# Antibody variants against the thyroglobulin type-1 domain of human insulin-like growth factor-binding protein 5

Target sequence: QGPCRRHMEASLQELKASPRMVPRAVYLPNCDRKGFYKRKQCKPSRGRKRGICWCVDKYGMKLPGMEYVDGDFQC

Starting antibody Fv, numbered sequentially along each chain: VH: QVQLVQSGAEVKKPGASVKVSCKGSGYTFIFKQMHWVRQAPGQRLEWIGEIYPIYGVAKYNQKFKGRVTLTVDISASTAYMELSSLRSEDTAVYYCARNFHFFMTILDIWGQGTLVTVSS VL: DVVMTQSPLSLPVTPGEPASISCRSSQSSPSSGADDQFNWYLQKPGQSPQLLIYGGSDRLSGVPDRFSGSGSGTDFTLKISRVEAEDVGVYYCMQSSQWPPTFGQGTKVEIK

Structure prediction before any mutation:
């Protein structure tokens, strides 16, 4: 099972436990079909702000660059 | 209960190295970055670096100019910070702190701190 | 590096009265998410720092609702609506919208 899928399962378990933070603060990674990180990662679009996105390699390491609002930007 | 427990205080001479450990428990260690922050007496908090435990990849504050090395032992759920070529200005309490979010820095759990004293 | 400037640096308060701490960053984040990467920490005497406010305005579980964070752009504020004796310590703002993360100088809150 790929590293992103393991990360997502850990995050889902964190949501089931007594949350220390609001549920939207728990990061749910965006995984591809093989269980690796998609190049575009976003935190959920919720509340008063549009979603914030950034670029990662397939192992989840943040690539150089600024965060951006979700849209047509490509990594 | 999520906890970070650090190794004990150290006294070092200038030019030596120190390695501080930080054991995490109560969470999935590999999916939360570990950050290191220090505080010299009477000074503000100063960010040292971060490490992604799943791959052992670290990023460092350039201020330390290659003197700091961050490592992890995943099987022991323990992070390490080694600072070399110690100077008296490195006297500080060194903290490990867990980043709750994988990419944004939200330091939600801190270790108890490790005093490193550098004196001749 | 982004310089975080806190005001005041020392804040003596009477218990039960409000307190307000300002923090200003030397640069705006280039992204619209700057306030999401702004946190407040409290370091009580003899203790490690503890997170109070994350994402600009969200309280960590267990932090009393007398603490509130607000602000955007370069200017952020932490307010304590009614200071209690347990609130004494040094308050730090932190930004992480631009690498590396940087902290303010701290604001020492003490009972007068």
């Amino acid at each position: 099972q790929g590293p992103c899928r393991r990360h997502m399962e850990a995050s889902l378990q964190e949501l089931k436990a007594s949350p220390r933070m609001v549920p939207r603060a728990v990061y749910l990674p965006n995984c591809d079909r093989k269980g690796f990180y998609k190049r575009k990662q976003c935190k959920p679009s919720r509340g008063r702000k549009r979603g914030i996105c950034w670029c990662v390699d397939k192992y989840g390491m943040k690539l150089p660059g600024m965060e951006y609002v979700d849209g047509d930007f490509q990594c | 209960q999520v906890q970070l427990v650090q190794s004990g205080a150290e006294v070092k001479k200038p030019g030596a190295s120190v390695k501080v450990s930080c054991k995490g428990s109560g969470y999935t260690f590999i999916f939360k970055q570990m950050h290191w922050v220090r505080q010299a007496p009477g000074q503000r908090l100063e960010w040292i670096g971060e490490i992604y435990p799943i791959y052992g990849v670290a990023k460092y504050n350039q201020k330390f100019k290659g003197r700091v090395t961050l490592t992890v032992d995943i099987s022991a759920s323990t992070a390490y910070m080694e600072l070399s070529s110690l100077r008296s200005e490195d006297t500080a309490v060194y903290y490990c702190a867990r980043n709750f979010h994988f990419f944004m820095t939200i330091l939600d759990i801190w270790g108890q701190g490790t005093l490193v004293t550098v004196s001749s | 590096d982004v310089v975080m400037t806190q005001s005041p640096l020392s804040l003596p308060v009477t218990p039960g009265e409000p307190a307000s701490i300002s923090c200003r960053s030397s640069q705006s984040s280039p992204s619209s998410g700057a306030d999401d990467q702004f946190n407040w920490y409290l370091q009580k005497p003899g203790q490690s720092p503890q997170l109070l406010i994350y994402g600009g305005s969200d309280r960590l579980s267990g932090v009393p609702d007398r603490f509130s964070g607000s602000g955007s752009g370069t200017d952020f504020t932490l307010k304590i609506s009614r200071v209690e004796a347990e609130d004494v310590g040094v308050y730090y703002c932190m930004q992480s919208s631009q690498w590396p993360p940087t902290f303010g100088q701290g604001t020492k809150v003490e009972i007068k």

All structures and binding effects described here were predicted by computation, not measured.

## Design 1: heavy alanine 58 to threonine and phenylalanine 103 to tryptophan

Predicted binding was essentially unchanged, and the starting antibody remained the current lead. Heavy position 58 made no steady contact in either form. In CDR-H3, heavy Phe103 had packed against target Tyr27, Gln41, Trp54, Val56 and Lys62. The larger tryptophan kept Trp54 but otherwise met target Lys43 and Glu67.

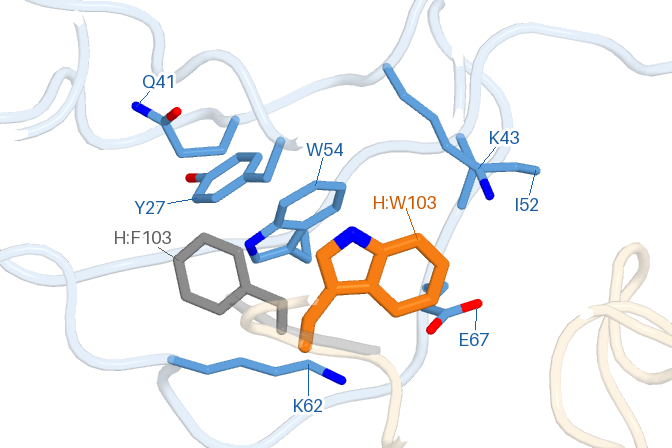
Heavy phenylalanine 103 (gray) to tryptophan (orange), with target residues including Lys43, Trp54 and Glu67 in blue. Dashes in these pictures mark polar contacts in a single prediction; the text follows the consensus of the predictions, so the two can differ.

## Design 2: heavy threonine 28 to tryptophan; light aspartate 35 to glutamine, tyrosine 54 to lysine and aspartate 58 to tryptophan

These mutations were computed to be strongly unfavorable. Light Asp35 and Asp58 had formed salt bridges with target Lys49 and Arg24, while light Tyr54 lay against target Met21. Removing acids beside basic residues may have hurt, but no reliable structure emerged to show this.

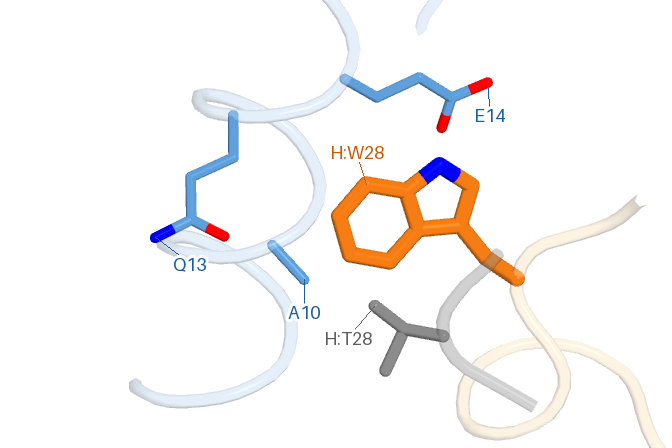
Heavy threonine 28 to tryptophan, with target Ala10, Gln13 and Glu14.

## Design 3: heavy tyrosine 52 to leucine and phenylalanine 103 to tyrosine; light aspartate 36 to tryptophan and serine 61 to aspartate

This design was predicted to bind more weakly. It altered the heavy residues packed against target Met61 and Trp54, along with light Ser61, whose backbone hydrogen-bonded to target Arg20. The new complex was too uncertain to explain the loss.

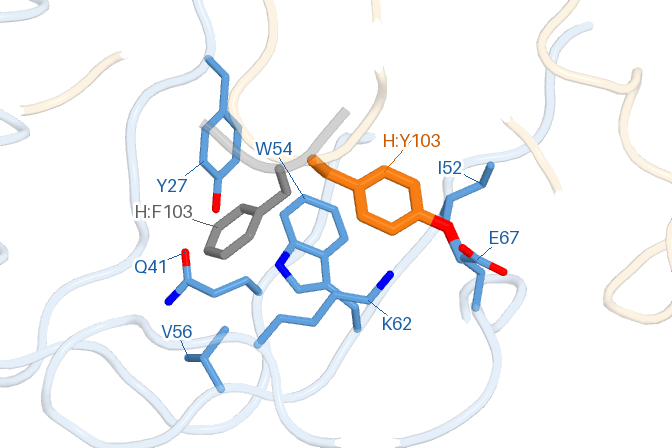
Heavy phenylalanine 103 to tyrosine, with target Tyr27, Gln41 and Trp54.

## Design 4: heavy tyrosine 55 to asparagine and phenylalanine 102 to glutamine

The pair was computed to be neutral and was not kept. Heavy Asn55 retained target Met61 but lost Tyr59, and heavy Gln102 retained target Tyr27 but lost His7 and Gly60. The antibody shifted, and a new salt bridge from heavy Arg98 to target Glu14 may have offset the missing aromatic packing.

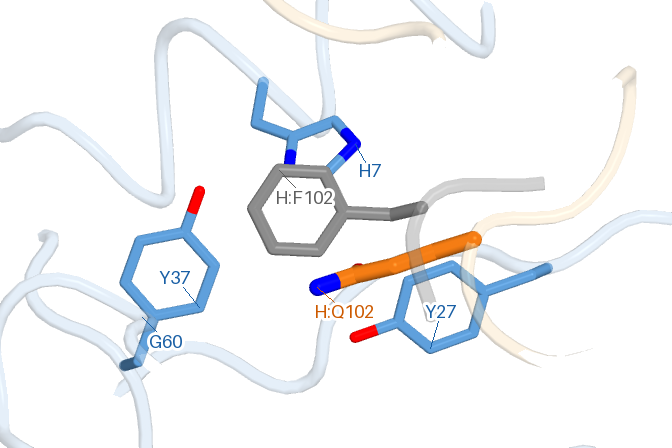
Heavy phenylalanine 102 to glutamine, with target His7, Tyr27 and Gly60.

## Design 5: light serine 32 to aspartate, glycine 33 to lysine, aspartate 58 to glutamate and leucine 60 to glutamine

Much weaker binding was predicted. Light Ser32 and Gly33 had only grazed target Ile52, whereas light Asp58 paired with target Arg24 and light Leu60 rested on target Arg20 and Met21. Without a dependable model of the complex, the cause stayed unresolved.

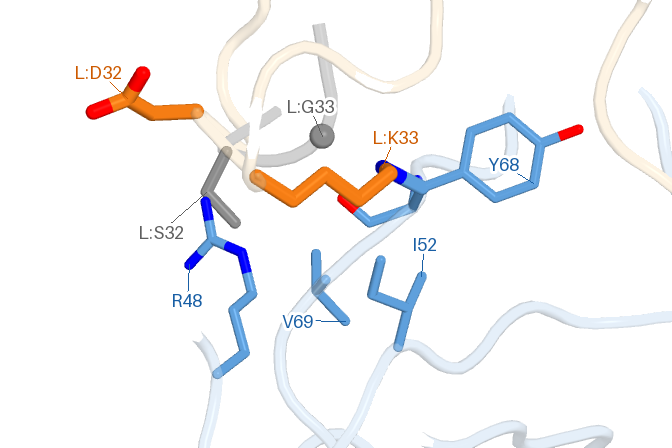
Light glycine 33 to lysine and serine 32 to aspartate, with target Arg48, Ile52 and Val69.

## Design 6: heavy tyrosine 52 to lysine, phenylalanine 103 to tryptophan and methionine 104 to phenylalanine; light serine 97 to leucine

This combination was predicted to bind more tightly and became the current lead. Heavy Trp103 packed against target Tyr27, Gln41, Trp54 and Val56, as phenylalanine had, but also reached His7 and Tyr37 and hydrogen-bonded to the Gly60 backbone. Heavy position 104 moved from target Lys43 to the hydrophobic Ile52 and Trp54. Heavy Lys52 stayed on target Met61, and light Leu97 brushed target Glu67.

An indole offers both a broad face and a hydrogen-bond donor, which plausibly suited this site. Yet it sat differently in design 1 and brought no gain there, so any benefit probably depended on the accompanying mutations.

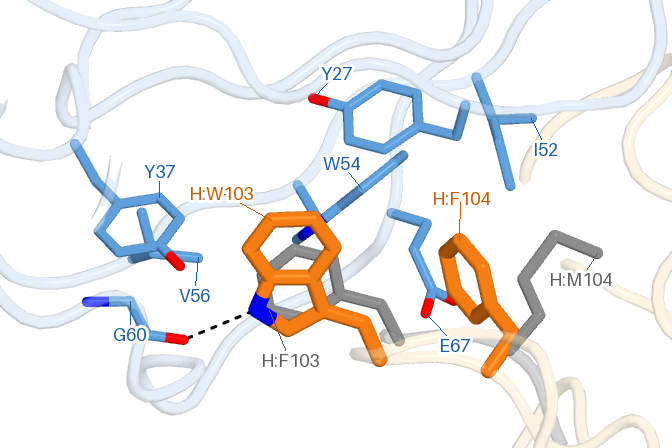
Heavy phenylalanine 103 to tryptophan and methionine 104 to phenylalanine, with target Tyr27, Ile52, Trp54 and Gly60.

## Design 7: heavy tyrosine 55 to arginine and histidine 101 to aspartate

Against the new lead, the pair was computed to be unfavorable. Heavy Arg55 and Asp101 formed salt bridges with target Asp57 and Lys43. However, heavy position 55 lost its packing and hydrogen bond with target Tyr59, and heavy positions 101 and 103 both left target Tyr27. The charge pairs apparently did not repay those losses.

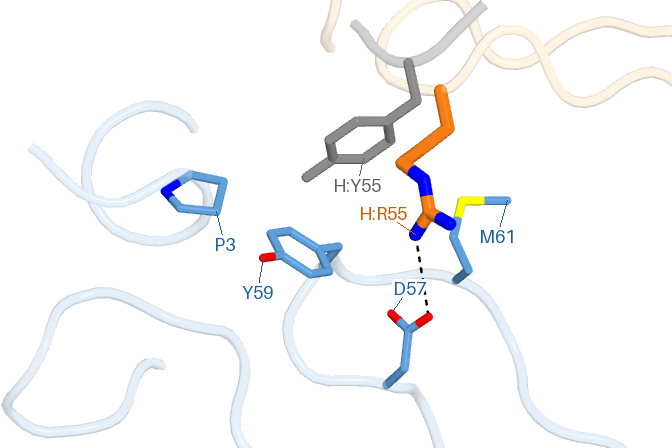
Heavy tyrosine 55 to arginine, with target Asp57, Tyr59 and Met61.

## Design 8: heavy histidine 101 to aspartate; light glycine 33 to asparagine

Slightly tighter binding was predicted, making this the current lead. Heavy His101 had lain against target Tyr27 and Trp54; aspartate gave up Trp54 but added a hydrogen bond to Tyr27. Light position 33 remained marginal. The hydrogen bond may have helped, although neither mutation was tested alone.

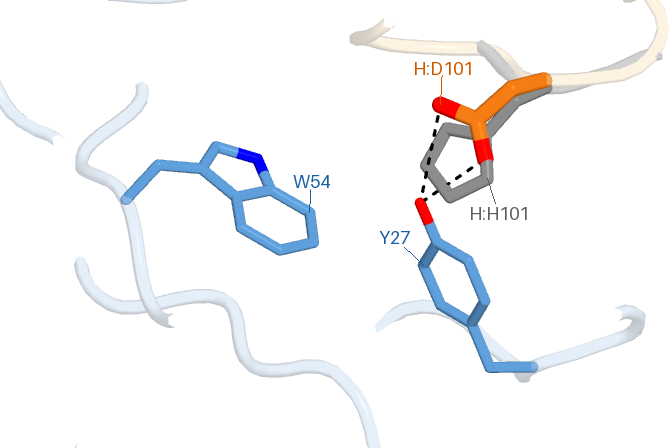
Heavy histidine 101 to aspartate, with target Tyr27 and Trp54.

## Design 9: heavy phenylalanine 100 to leucine and phenylalanine 102 to leucine

This design was predicted to bind far more weakly. Heavy position 100 exchanged target Glu14, Met21 and Val26 for Ala25, and heavy position 102 exchanged target His7 and Gly60 for Tyr27 and Trp54. As the antibody moved, heavy Asp101 and Trp103 lost target Tyr27, suggesting a poorly seated loop.

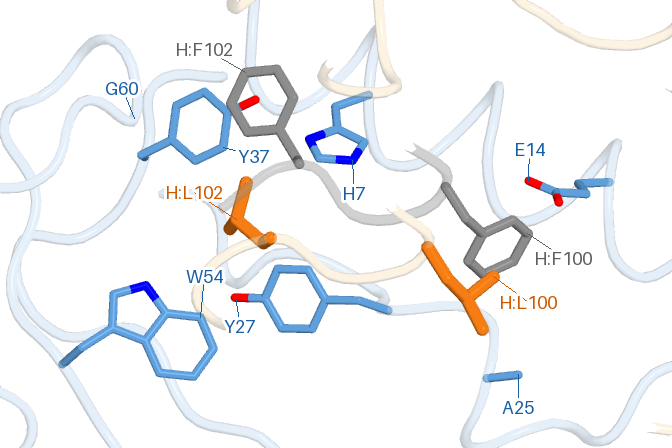
Heavy phenylalanines 100 and 102 to leucine, with target His7, Ala25 and Tyr27.

## Design 10: heavy phenylalanine 102 to leucine; light serine 31 to lysine, glutamine 37 to phenylalanine and leucine 60 to phenylalanine

The computed effect was strongly unfavorable. Light Lys31 gained a salt bridge with target Glu67, but neither new phenylalanine found a steady partner. Heavy Leu102 traded target Gly60 for Tyr27, which heavy Asp101 again lost as the antibody shifted.

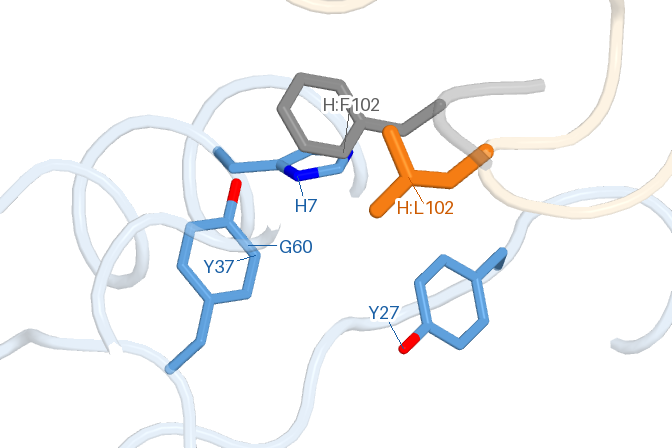
Heavy phenylalanine 102 to leucine, with target His7, Tyr27 and Gly60.

## Design 11: heavy aspartate 101 to leucine

Predicted binding hardly changed, so aspartate stayed. Leucine still packed against target Tyr27 but could not hydrogen-bond to it. That bond seemed dispensable here, perhaps because the repositioned antibody gained a salt bridge from heavy Arg98 to target Glu14.

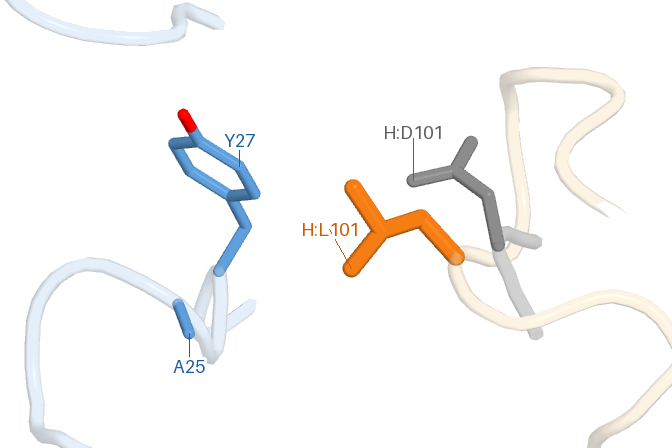
Heavy aspartate 101 to leucine, with target Ala25 and Tyr27.

## Design 12: light asparagine 33 to tyrosine

The mutation was computed to be neutral and was set aside. Where asparagine had skimmed the surface, tyrosine packed against target Ile52, Glu67 and Tyr68 and hydrogen-bonded to the Tyr68 backbone. An accompanying shift separated heavy Asp101 from target Tyr27, possibly cancelling the gain.

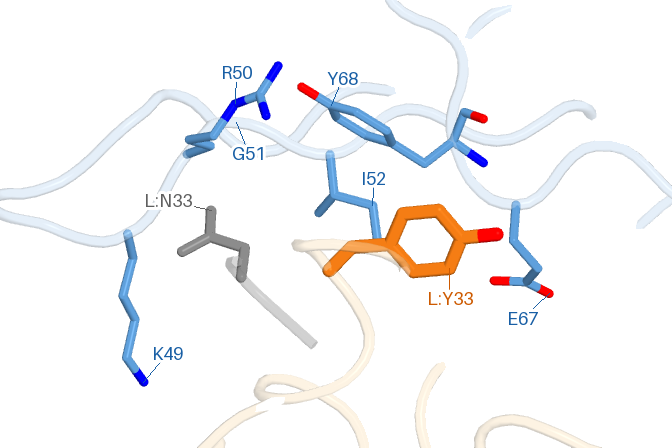
Light asparagine 33 to tyrosine, with target Ile52, Glu67 and Tyr68.

## Design 13: heavy phenylalanine 102 to leucine; light aspartate 36 to glutamate

This pair was predicted to bind more weakly. The longer light Glu36 reached a salt bridge with target Arg24 and a hydrogen bond to the Arg46 backbone. Meanwhile, heavy Leu102 left target His7 and Gly60 for Tyr27 and Trp54, and heavy Asp101 lost its hold on Tyr27. This rearrangement probably outweighed the new polar contacts.

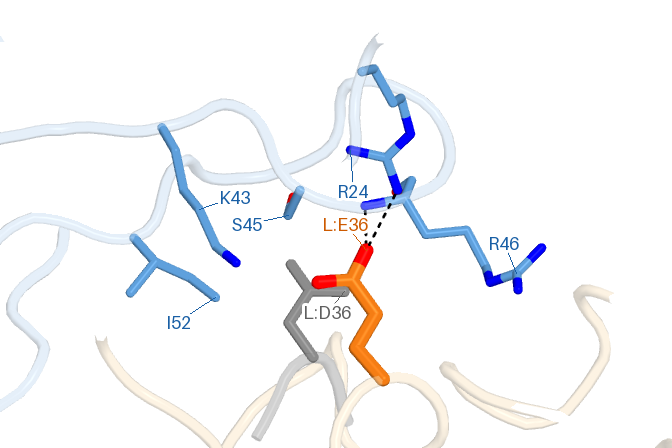
Light aspartate 36 to glutamate, with target Arg24, Ser45 and Arg46.

## Design 14: heavy phenylalanine 100 to leucine

The mutation was computed to be favorable, and this design became the current lead. Leucine touched target Pro23 in place of Glu14, Met21 and Val26, an exchange that did not readily explain the gain. Design 9 differed only by also carrying heavy Leu102, which tied its large loss to that residue.

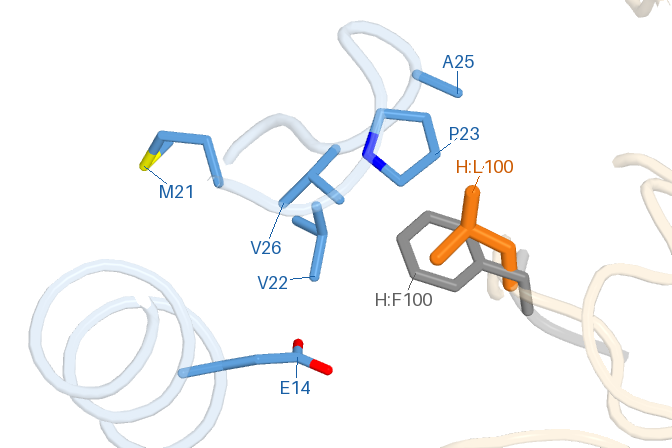
Heavy phenylalanine 100 to leucine, with target Glu14, Met21, Pro23 and Val26.

## The resulting antibody

Design 14 was the best overall, predicted to bind far more tightly than the start, with moderate confidence in its modelled interface. It carried heavy Lys52, Leu100, Asp101, Trp103 and Phe104, with light Asn33 and Leu97.

Final sequence: VH: QVQLVQSGAEVKKPGASVKVSCKGSGYTFIFKQMHWVRQAPGQRLEWIGEIKPIYGVAKYNQKFKGRVTLTVDISASTAYMELSSLRSEDTAVYYCARNLDFWFTILDIWGQGTLVTVSS VL: DVVMTQSPLSLPVTPGEPASISCRSSQSSPSSNADDQFNWYLQKPGQSPQLLIYGGSDRLSGVPDRFSGSGSGTDFTLKISRVEAEDVGVYYCMQSLQWPPTFGQGTKVEIK

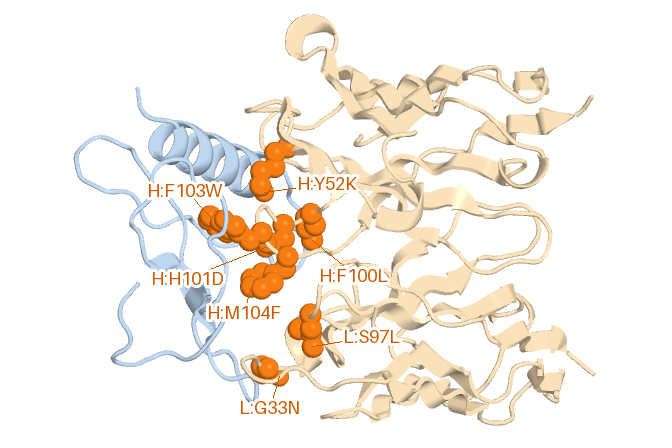
The final complex, with the target pale blue, the antibody pale orange and mutated side chains as orange spheres.

## What the predictions favored

The predictions favored an aromatic core in heavy CDR-H3: Phe102 against target His7 and Gly60, Trp103 among target Tyr27, Tyr37 and Trp54, and Phe104 on target Ile52 and Trp54. Heavy position 100 preferred leucine to phenylalanine, while 101 accepted aspartate or leucine.

Around this core, heavy Phe31 lay on the target helix and heavy Tyr55 covered target Tyr59 and Met61. Complementary charges paired heavy Lys32 with target Glu14, and light Asp58 with target Arg46 and Lys49.

The clearest mutation to avoid was leucine at heavy 102, although glutamine there was tolerated in one pairing. Sets of mutations that altered light positions 54 to 61 also fared poorly, with no single cause isolated. Added salt bridges and peripheral contacts brought no predicted gain when heavy residue 101 or 103 lost its packing against target Tyr27.